Target: osmotically inducible protein OsmC, from bacteria: MHIVMNSAEDLDISDFTQPGINIESNDPEAHYSALQMFATSLALCTYSVLASYAEQIEVKADKLAVHMQWRYAEQPFRIDHIEMEIDWPELPESRLQAAQRAAAMCTLHNTLAQPPDVITQVNR
Starting design, a nanobody, numbered sequentially along the chain: QVQLQESGGGLVQAGGSLRLSCAASGSIYSSNAMGWYRQAPGKQREFVAISLPGDGDYAGSVKGRFTISRDNAKNTVYLQMNSLEPEDTAVYYCNVIVGGKQYWGQGTQVTVSA

The interfaces and binding outcomes on this page are computed predictions of interface quality, with no experiment behind them; whether any design really binds is unknown.

The first design combines G56N + Y58L + N95I. Gly56 and Tyr58 sit in CDR2, Asn95 in CDR3. In the parent sequence the backbone of Gly56 hydrogen-bonds to the target's Arg101, Tyr58 comes only loosely near the target's Arg95, and the Asn95 side chain hydrogen-bonds to the target's Gln56. The likely effect of G56N + Y58L + N95I is that predicted binding gets much weaker, so the parent sequence stays. The model gives no reliable placement for the new residues. One plausible factor is that the hydrocarbon side chain of Ile95 cannot replace Asn95's hydrogen bond, but the three substitutions are not separated.

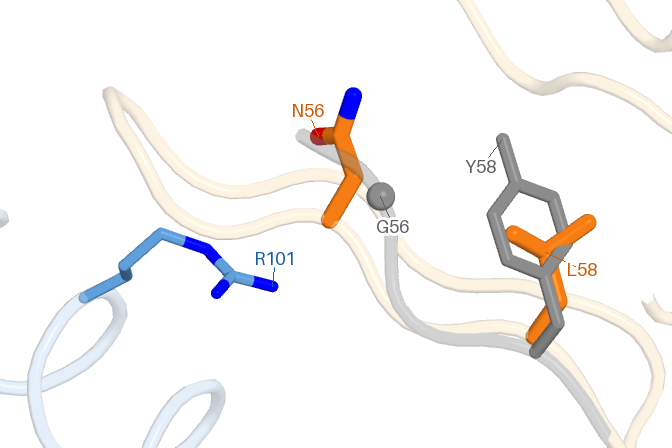
Close-up of G56N and Y58L laid onto the earlier design's pose, with the old side chains in gray, the new ones in orange and the target's Arg101 in blue. These views use one predicted model apiece and draw its polar contacts as dashes; a bond that most other predictions lack is treated as absent in the text.

The next design is I50T + P53E + Q102N. Ile50 and Pro53 are in CDR2, Gln102 in CDR3. Ile50 packs against the target's Tyr53 and Gln56. Pro53 packs against Arg101 and Met105 and adds a backbone hydrogen bond to Arg101. Gln102 both packs against and hydrogen-bonds to the target's Glu55. With I50T + P53E + Q102N, the binder is expected to bind much less tightly, and none of the three is kept. The new contacts cannot be read with confidence. Thr50 is smaller and more polar than Ile, which may cost packing on Tyr53, though any of the three could be responsible.

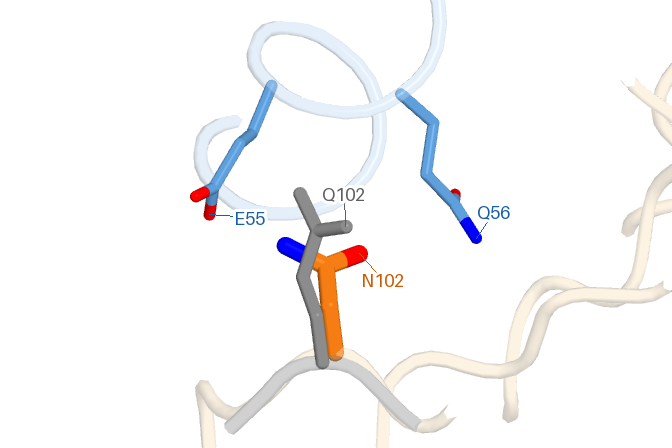
Close-up of Q102N laid onto the earlier design's pose, with the target's Glu55 and Gln56.

P53A tests the CDR2 proline alone. As before, Pro53 packs against the target's Arg101 and Met105, and its backbone hydrogen-bonds to Arg101. The complex between the target and the P53A variant is predicted to bind less tightly than the running best, so Pro53 stays. The modelled position of Ala53 is too uncertain to list its contacts. Alanine is smaller than proline, so it probably offers less surface to Arg101 and Met105.

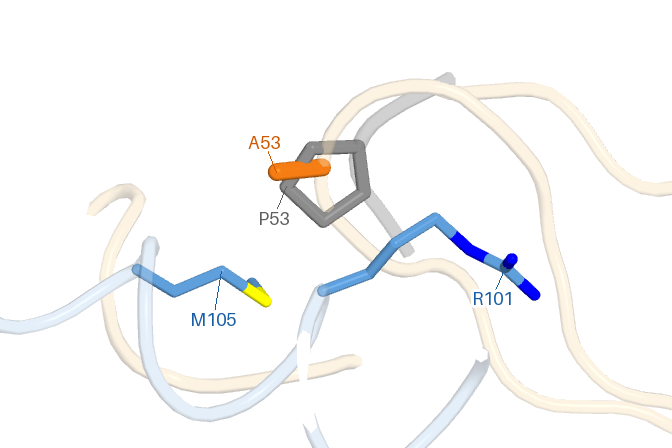
Close-up of P53A, with the target's Arg101 and Met105.

D55G removes a charged side chain from CDR2. Asp55 hydrogen-bonds to the target's Arg101, but through its backbone. Predicted binding to the target after D55G: unchanged, tentatively. The parent sequence keeps Asp55. Gly55 makes the same backbone hydrogen bond, while the neighboring Gly56 loses its own bond to Arg101. The contact at position 55 does not involve the side chain, which probably explains why losing the carboxylate matters so little.

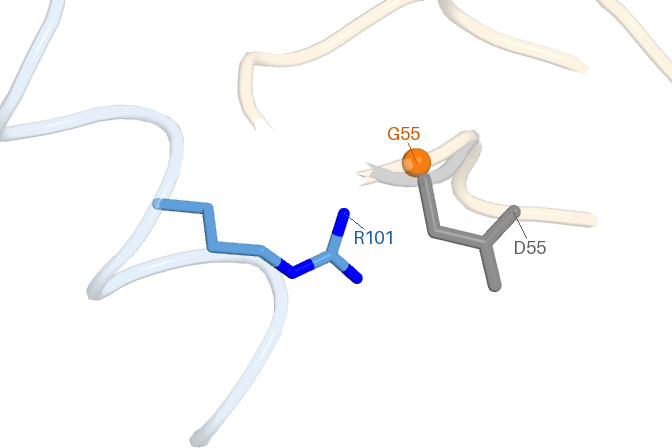
Close-up of D55G, with the target's Arg101.

S31N enlarges a polar residue in CDR1. Ser31 lies at the edge of the interface, with only slight contact to the target's Met105 and Thr107. The likely effect of S31N is that predicted binding gets neither stronger nor weaker, and Ser31 remains. In the model, the longer Asn31 side chain packs against Met105 and hydrogen-bonds to Met105's backbone and to Thr107. The contacts do not explain why these additions bring no predicted gain.

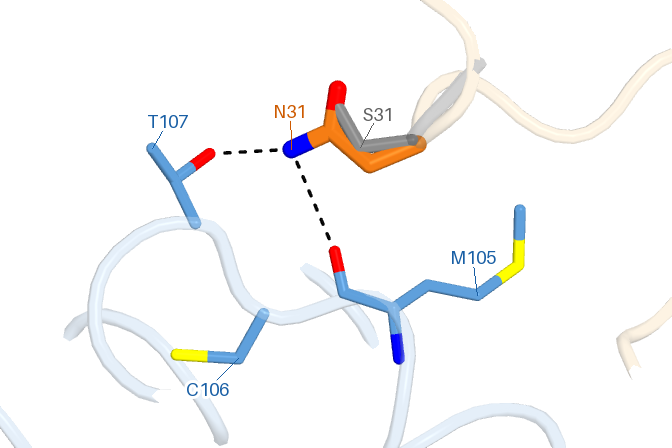
Close-up of S31N, with the target's Met105, Cys106 and Thr107.

S30H + S31T + I97L changes two CDR1 residues and one in CDR3. Ser30 and Ser31 touch the target only lightly, near Met105, with Ser31 also close to Thr107. Ile97 is more deeply involved, packing against the target's Ser52, Glu55 and Gln56. With S30H + S31T + I97L, the binder is expected to bind much less tightly, so the parent sequence is unchanged. No trustworthy contacts are available for the new residues. Leucine is as hydrophobic as isoleucine but differently shaped; whether that or the CDR1 changes matter cannot be told from this design.

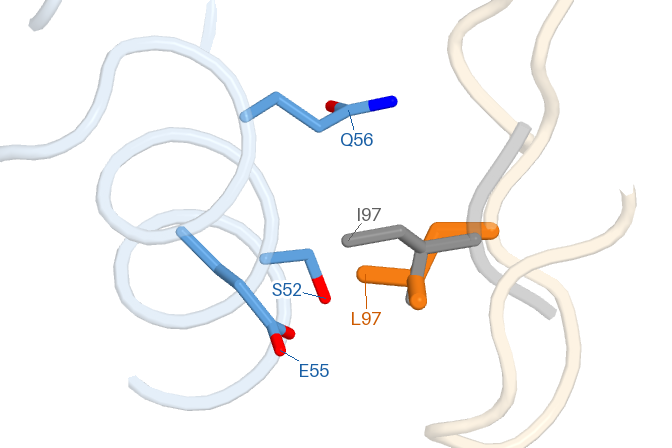
Close-up of I97L, with the target's Ser52, Glu55 and Gln56.

V96Y + I97N + Q102K falls entirely in CDR3. Val96 only skirts the target's Gln56, Ile97 packs against Ser52, Glu55 and Gln56, and Gln102 packs against and hydrogen-bonds to Glu55. The complex between the target and the V96Y + I97N + Q102K variant is predicted to bind far less tightly than the running best, and all three substitutions are dropped. The new side chains are not placed reliably. A positive lysine near the negative Glu55 looks reasonable on charge alone, so the contacts leave the result unexplained and the blame unassigned.

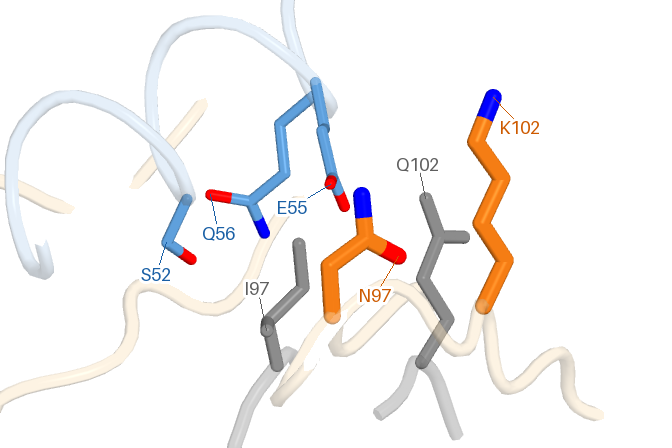
Close-up of I97N and Q102K, with the target's Ser52, Glu55 and Gln56.

N32T + N95S + I97V makes one change in CDR1 and two in CDR3. Asn32 is only marginally in contact with the target's Met105. Asn95 hydrogen-bonds to Gln56, and Ile97 packs against Ser52, Glu55 and Gln56. Predicted binding to the target after N32T + N95S + I97V: greatly reduced, tentatively. The parent sequence stands. The model does not settle the new contacts. Ser95 and Val97 are both smaller than the residues they replace, so the CDR3 surface may lose reach and packing, but the design does not isolate either one.

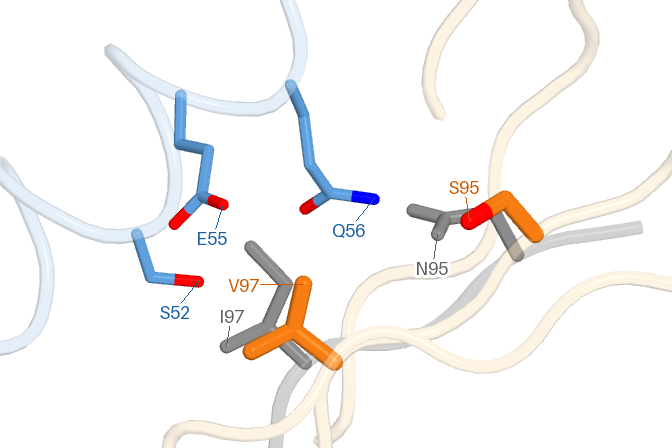
Close-up of N95S and I97V, with the target's Ser52, Glu55 and Gln56.

Q102R places a positive charge in CDR3. Gln102 packs against the target's Glu55 and hydrogen-bonds to it. The likely effect of Q102R is that predicted binding gets stronger, and Arg102 is carried forward into the parent sequence. Arg102 still packs against Glu55, now with a salt bridge to it and a side-chain hydrogen bond to its backbone. Phe47, in the framework, gains packing on Gln56, while Ala33 loses a backbone hydrogen bond to that residue. The attraction between Arg102 and the negative Glu55 is the likely reason.

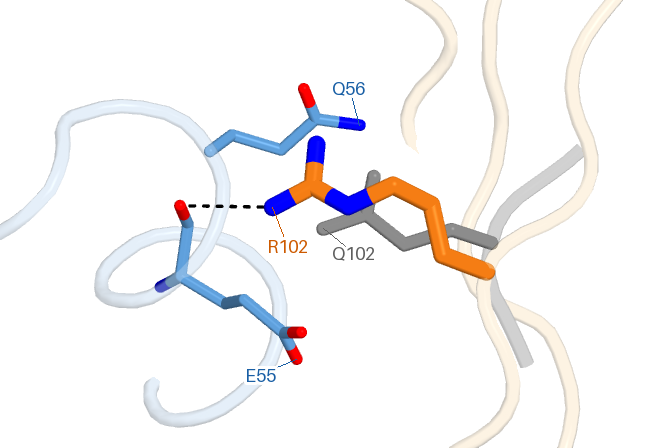
Close-up of Q102R, with the target's Glu55 and Gln56.

D55G is now made in the parent sequence carrying Arg102. Asp55 again uses its backbone to hydrogen-bond to the target's Arg101. With D55G, the binder is expected to bind just as tightly, and Asp55 stays. Gly55 retains the backbone hydrogen bond; Gly56 loses its bond to Arg101, and Arg102 no longer packs against Glu55. As in the earlier background, the Asp55 side chain seems to contribute little.

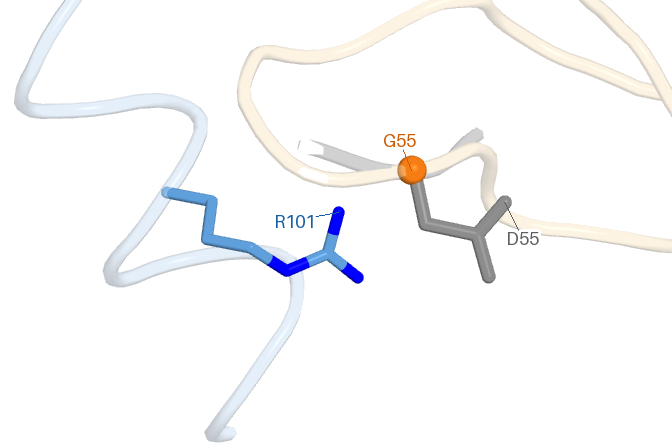
Close-up of D55G, with the target's Arg101.

S31N + A33L + P53A joins two CDR1 substitutions to one in CDR2. In the current parent sequence Ser31 hydrogen-bonds to the target's Thr107, Ala33 packs against Met105, and Pro53 packs against Arg101 and Met105 with a backbone hydrogen bond to Arg101. The complex between the target and the S31N + A33L + P53A variant is predicted to bind more tightly than the running best, and all three substitutions are carried forward. Asn31 keeps the Thr107 hydrogen bond and packs against Met105. Leu33 packs against Ser52, Tyr53 and Met105, and its backbone hydrogen-bonds to Gln56. Ala53 keeps only its packing on Met105. Leu52 also gains packing on Met105, while Arg102 loses packing on Glu55. The larger hydrophobic Leu33 may well help, but the gain belongs to the combination.

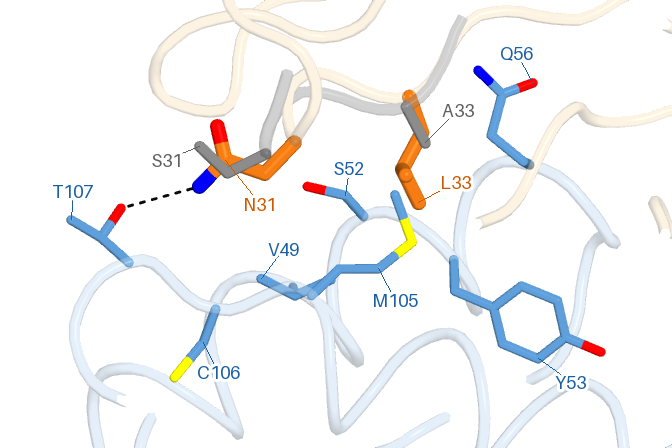
Close-up of S31N and A33L, with the target's Val49, Ser52, Tyr53, Gln56, Met105, Cys106 and Thr107.

N32D changes a neutral CDR1 residue to a negative one. Asn32 has no steady contact with the target in the parent sequence. Predicted binding to the target after N32D: unchanged, tentatively. Asn32 is kept. Asp32 makes no steady contact either, which probably accounts for the indifference to the added charge.

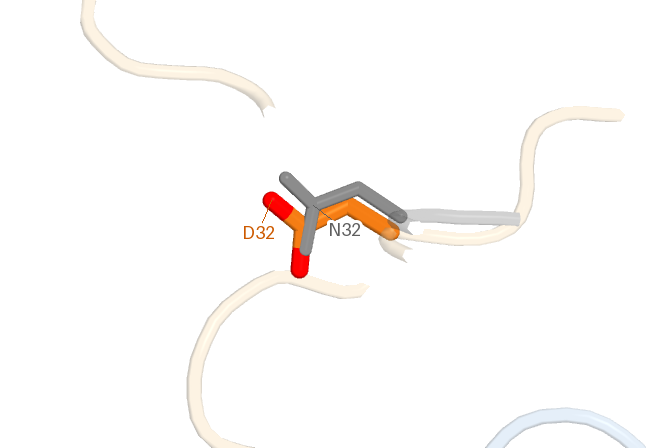
Close-up of N32D, with no target residue near enough to be drawn.

N95E puts a longer, negative side chain in CDR3. Asn95 hydrogen-bonds to the target's Gln56. The likely effect of N95E is that predicted binding gets much weaker, so Asn95 stays. Glu95 keeps the hydrogen bond and adds packing on Gln56, and Leu52 gains packing on Arg101. Elsewhere, Leu33 loses packing on Ser52, Phe47 loses packing on Gln56, and Arg102 loses its salt bridge with Glu55. A second negative charge in the region of Glu55 may disturb that pairing.

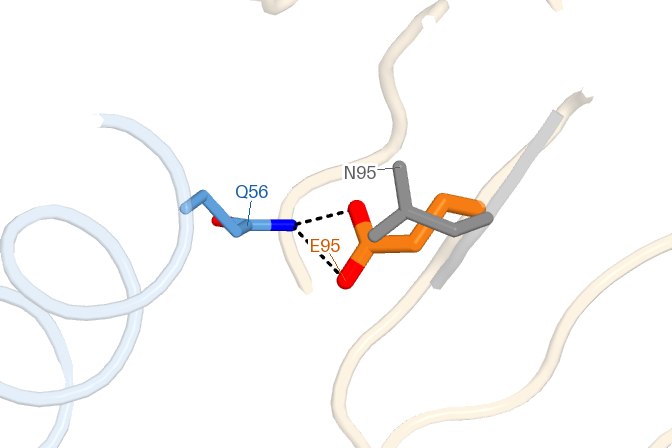
Close-up of N95E, with the target's Gln56.

G35P alters the end of CDR1. Gly35 lies close to the target's Gln56 but makes little contact with it. With G35P, the binder is expected to bind much less tightly, and the glycine remains. Pro35 packs against Gln56, Leu52 and Asp55 gain packing on Arg101, and Arg102 gains a hydrogen bond to Gln56. Against that, Leu33 loses its backbone hydrogen bond to Gln56, Phe47 its packing on Gln56, and Ile97 its packing on Ser52. Proline's extra bulk is a likely cause of this rearrangement.

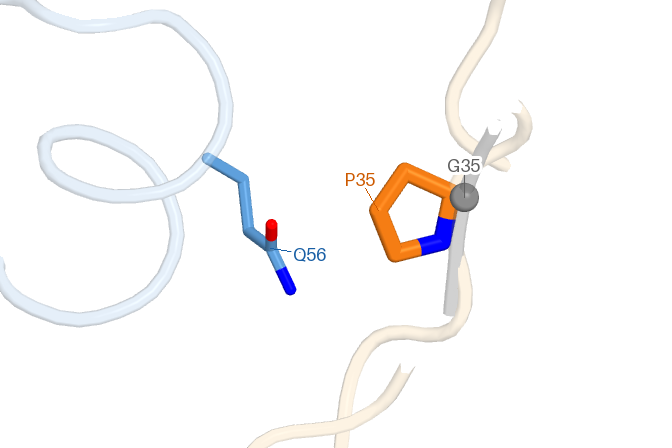
Close-up of G35P, with the target's Gln56.

I97N swaps a hydrophobic CDR3 residue for a polar one. Ile97 packs against the target's Ser52, Glu55 and Gln56. The complex between the target and the I97N variant is predicted to bind far less tightly than the running best, so Ile97 stays. Asn97 hydrogen-bonds to Ser52 and Glu55 but packs only against Ser52. Phe47 loses packing on Gln56, and Arg102 loses both its salt bridge with Glu55 and its hydrogen bond to Glu55's backbone. The new polar contacts probably do not repay the lost hydrophobic packing and charge pairing.

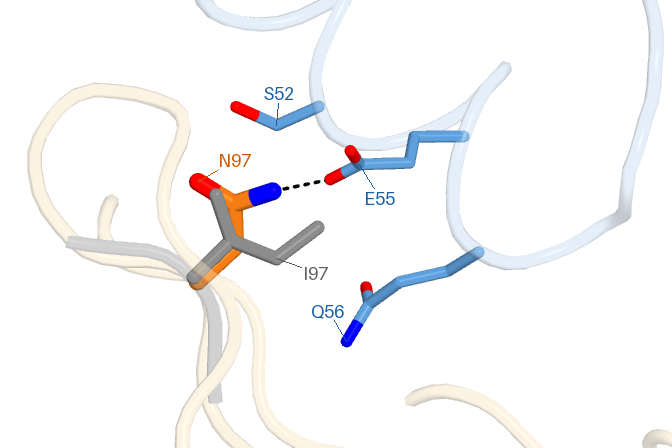
Close-up of I97N, with the target's Ser52, Glu55 and Gln56.

G56D adds a negative side chain in CDR2. Gly56 hydrogen-bonds to the target's Arg101 through its backbone. Predicted binding to the target after G56D: greatly reduced, tentatively. Gly56 is retained. Asp56 has no steady target contact. Asp55 gains packing on Arg101 and Arg102 on Glu55, while Phe47 loses packing on Gln56. The lost backbone bond is not a sufficient explanation, because D55G loses it too without a predicted penalty; the contacts leave the size of the drop unexplained.

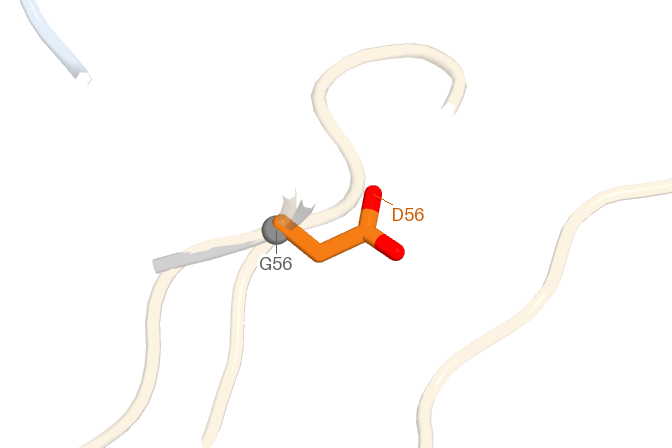
Close-up of G56D, with no target residue near enough to be drawn.

The overall best is the starting design with S31N + A33L + P53A + Q102R, predicted to bind far better than the start, with moderate confidence in its modelled interface: QVQLQESGGGLVQAGGSLRLSCAASGSIYSNNLMGWYRQAPGKQREFVAISLAGDGDYAGSVKGRFTISRDNAKNTVYLQMNSLEPEDTAVYYCNVIVGGKRYWGQGTQVTVSA

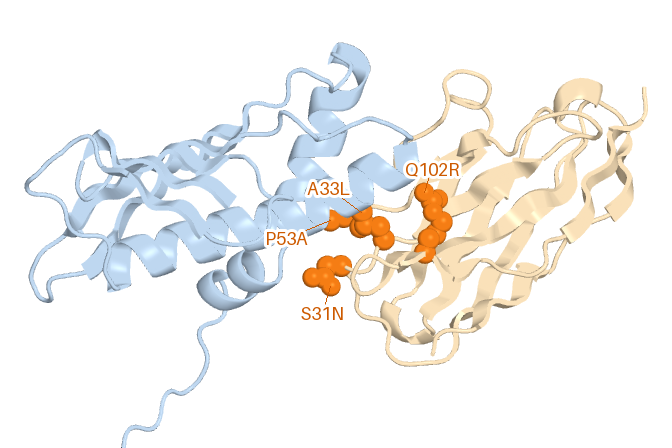
The whole final complex, with the target in pale blue, the binder in pale orange and the side chains that differ from the start as orange spheres.

For this face of OsmC, the predictions favor a hydrophobic center with charge pairing around it. In CDR3, position 102 suits arginine, which pairs with the target's Glu55; lysine remains unresolved, having been tried only alongside other changes. Position 97 favors isoleucine against Ser52, Glu55 and Gln56: asparagine alone is predicted to be much worse, while leucine and valine appear only in poor combinations. Position 95 favors asparagine, whose polar side chain reaches Gln56, and glutamate is best avoided there.

In CDR1, Leu33 and Asn31 belong to a favorable combination, but S31N alone changes nothing in the original background and A33L is never isolated. Gly35 is best left without a side chain. In CDR2, Gly56 should also stay glycine, while position 55 tolerates losing its side chain because its contact with Arg101 comes from the backbone. Ala53 is acceptable within the final combination, though P53A alone is predicted to weaken the starting design. Ile50 and Leu52 supply hydrophobic packing around Tyr53, and Asp57 forms a salt bridge with Arg95; these look worth keeping, though none is tested alone. The broader caution is that a new contact is not enough if it disrupts the packing on Gln56 or the pairing with Glu55.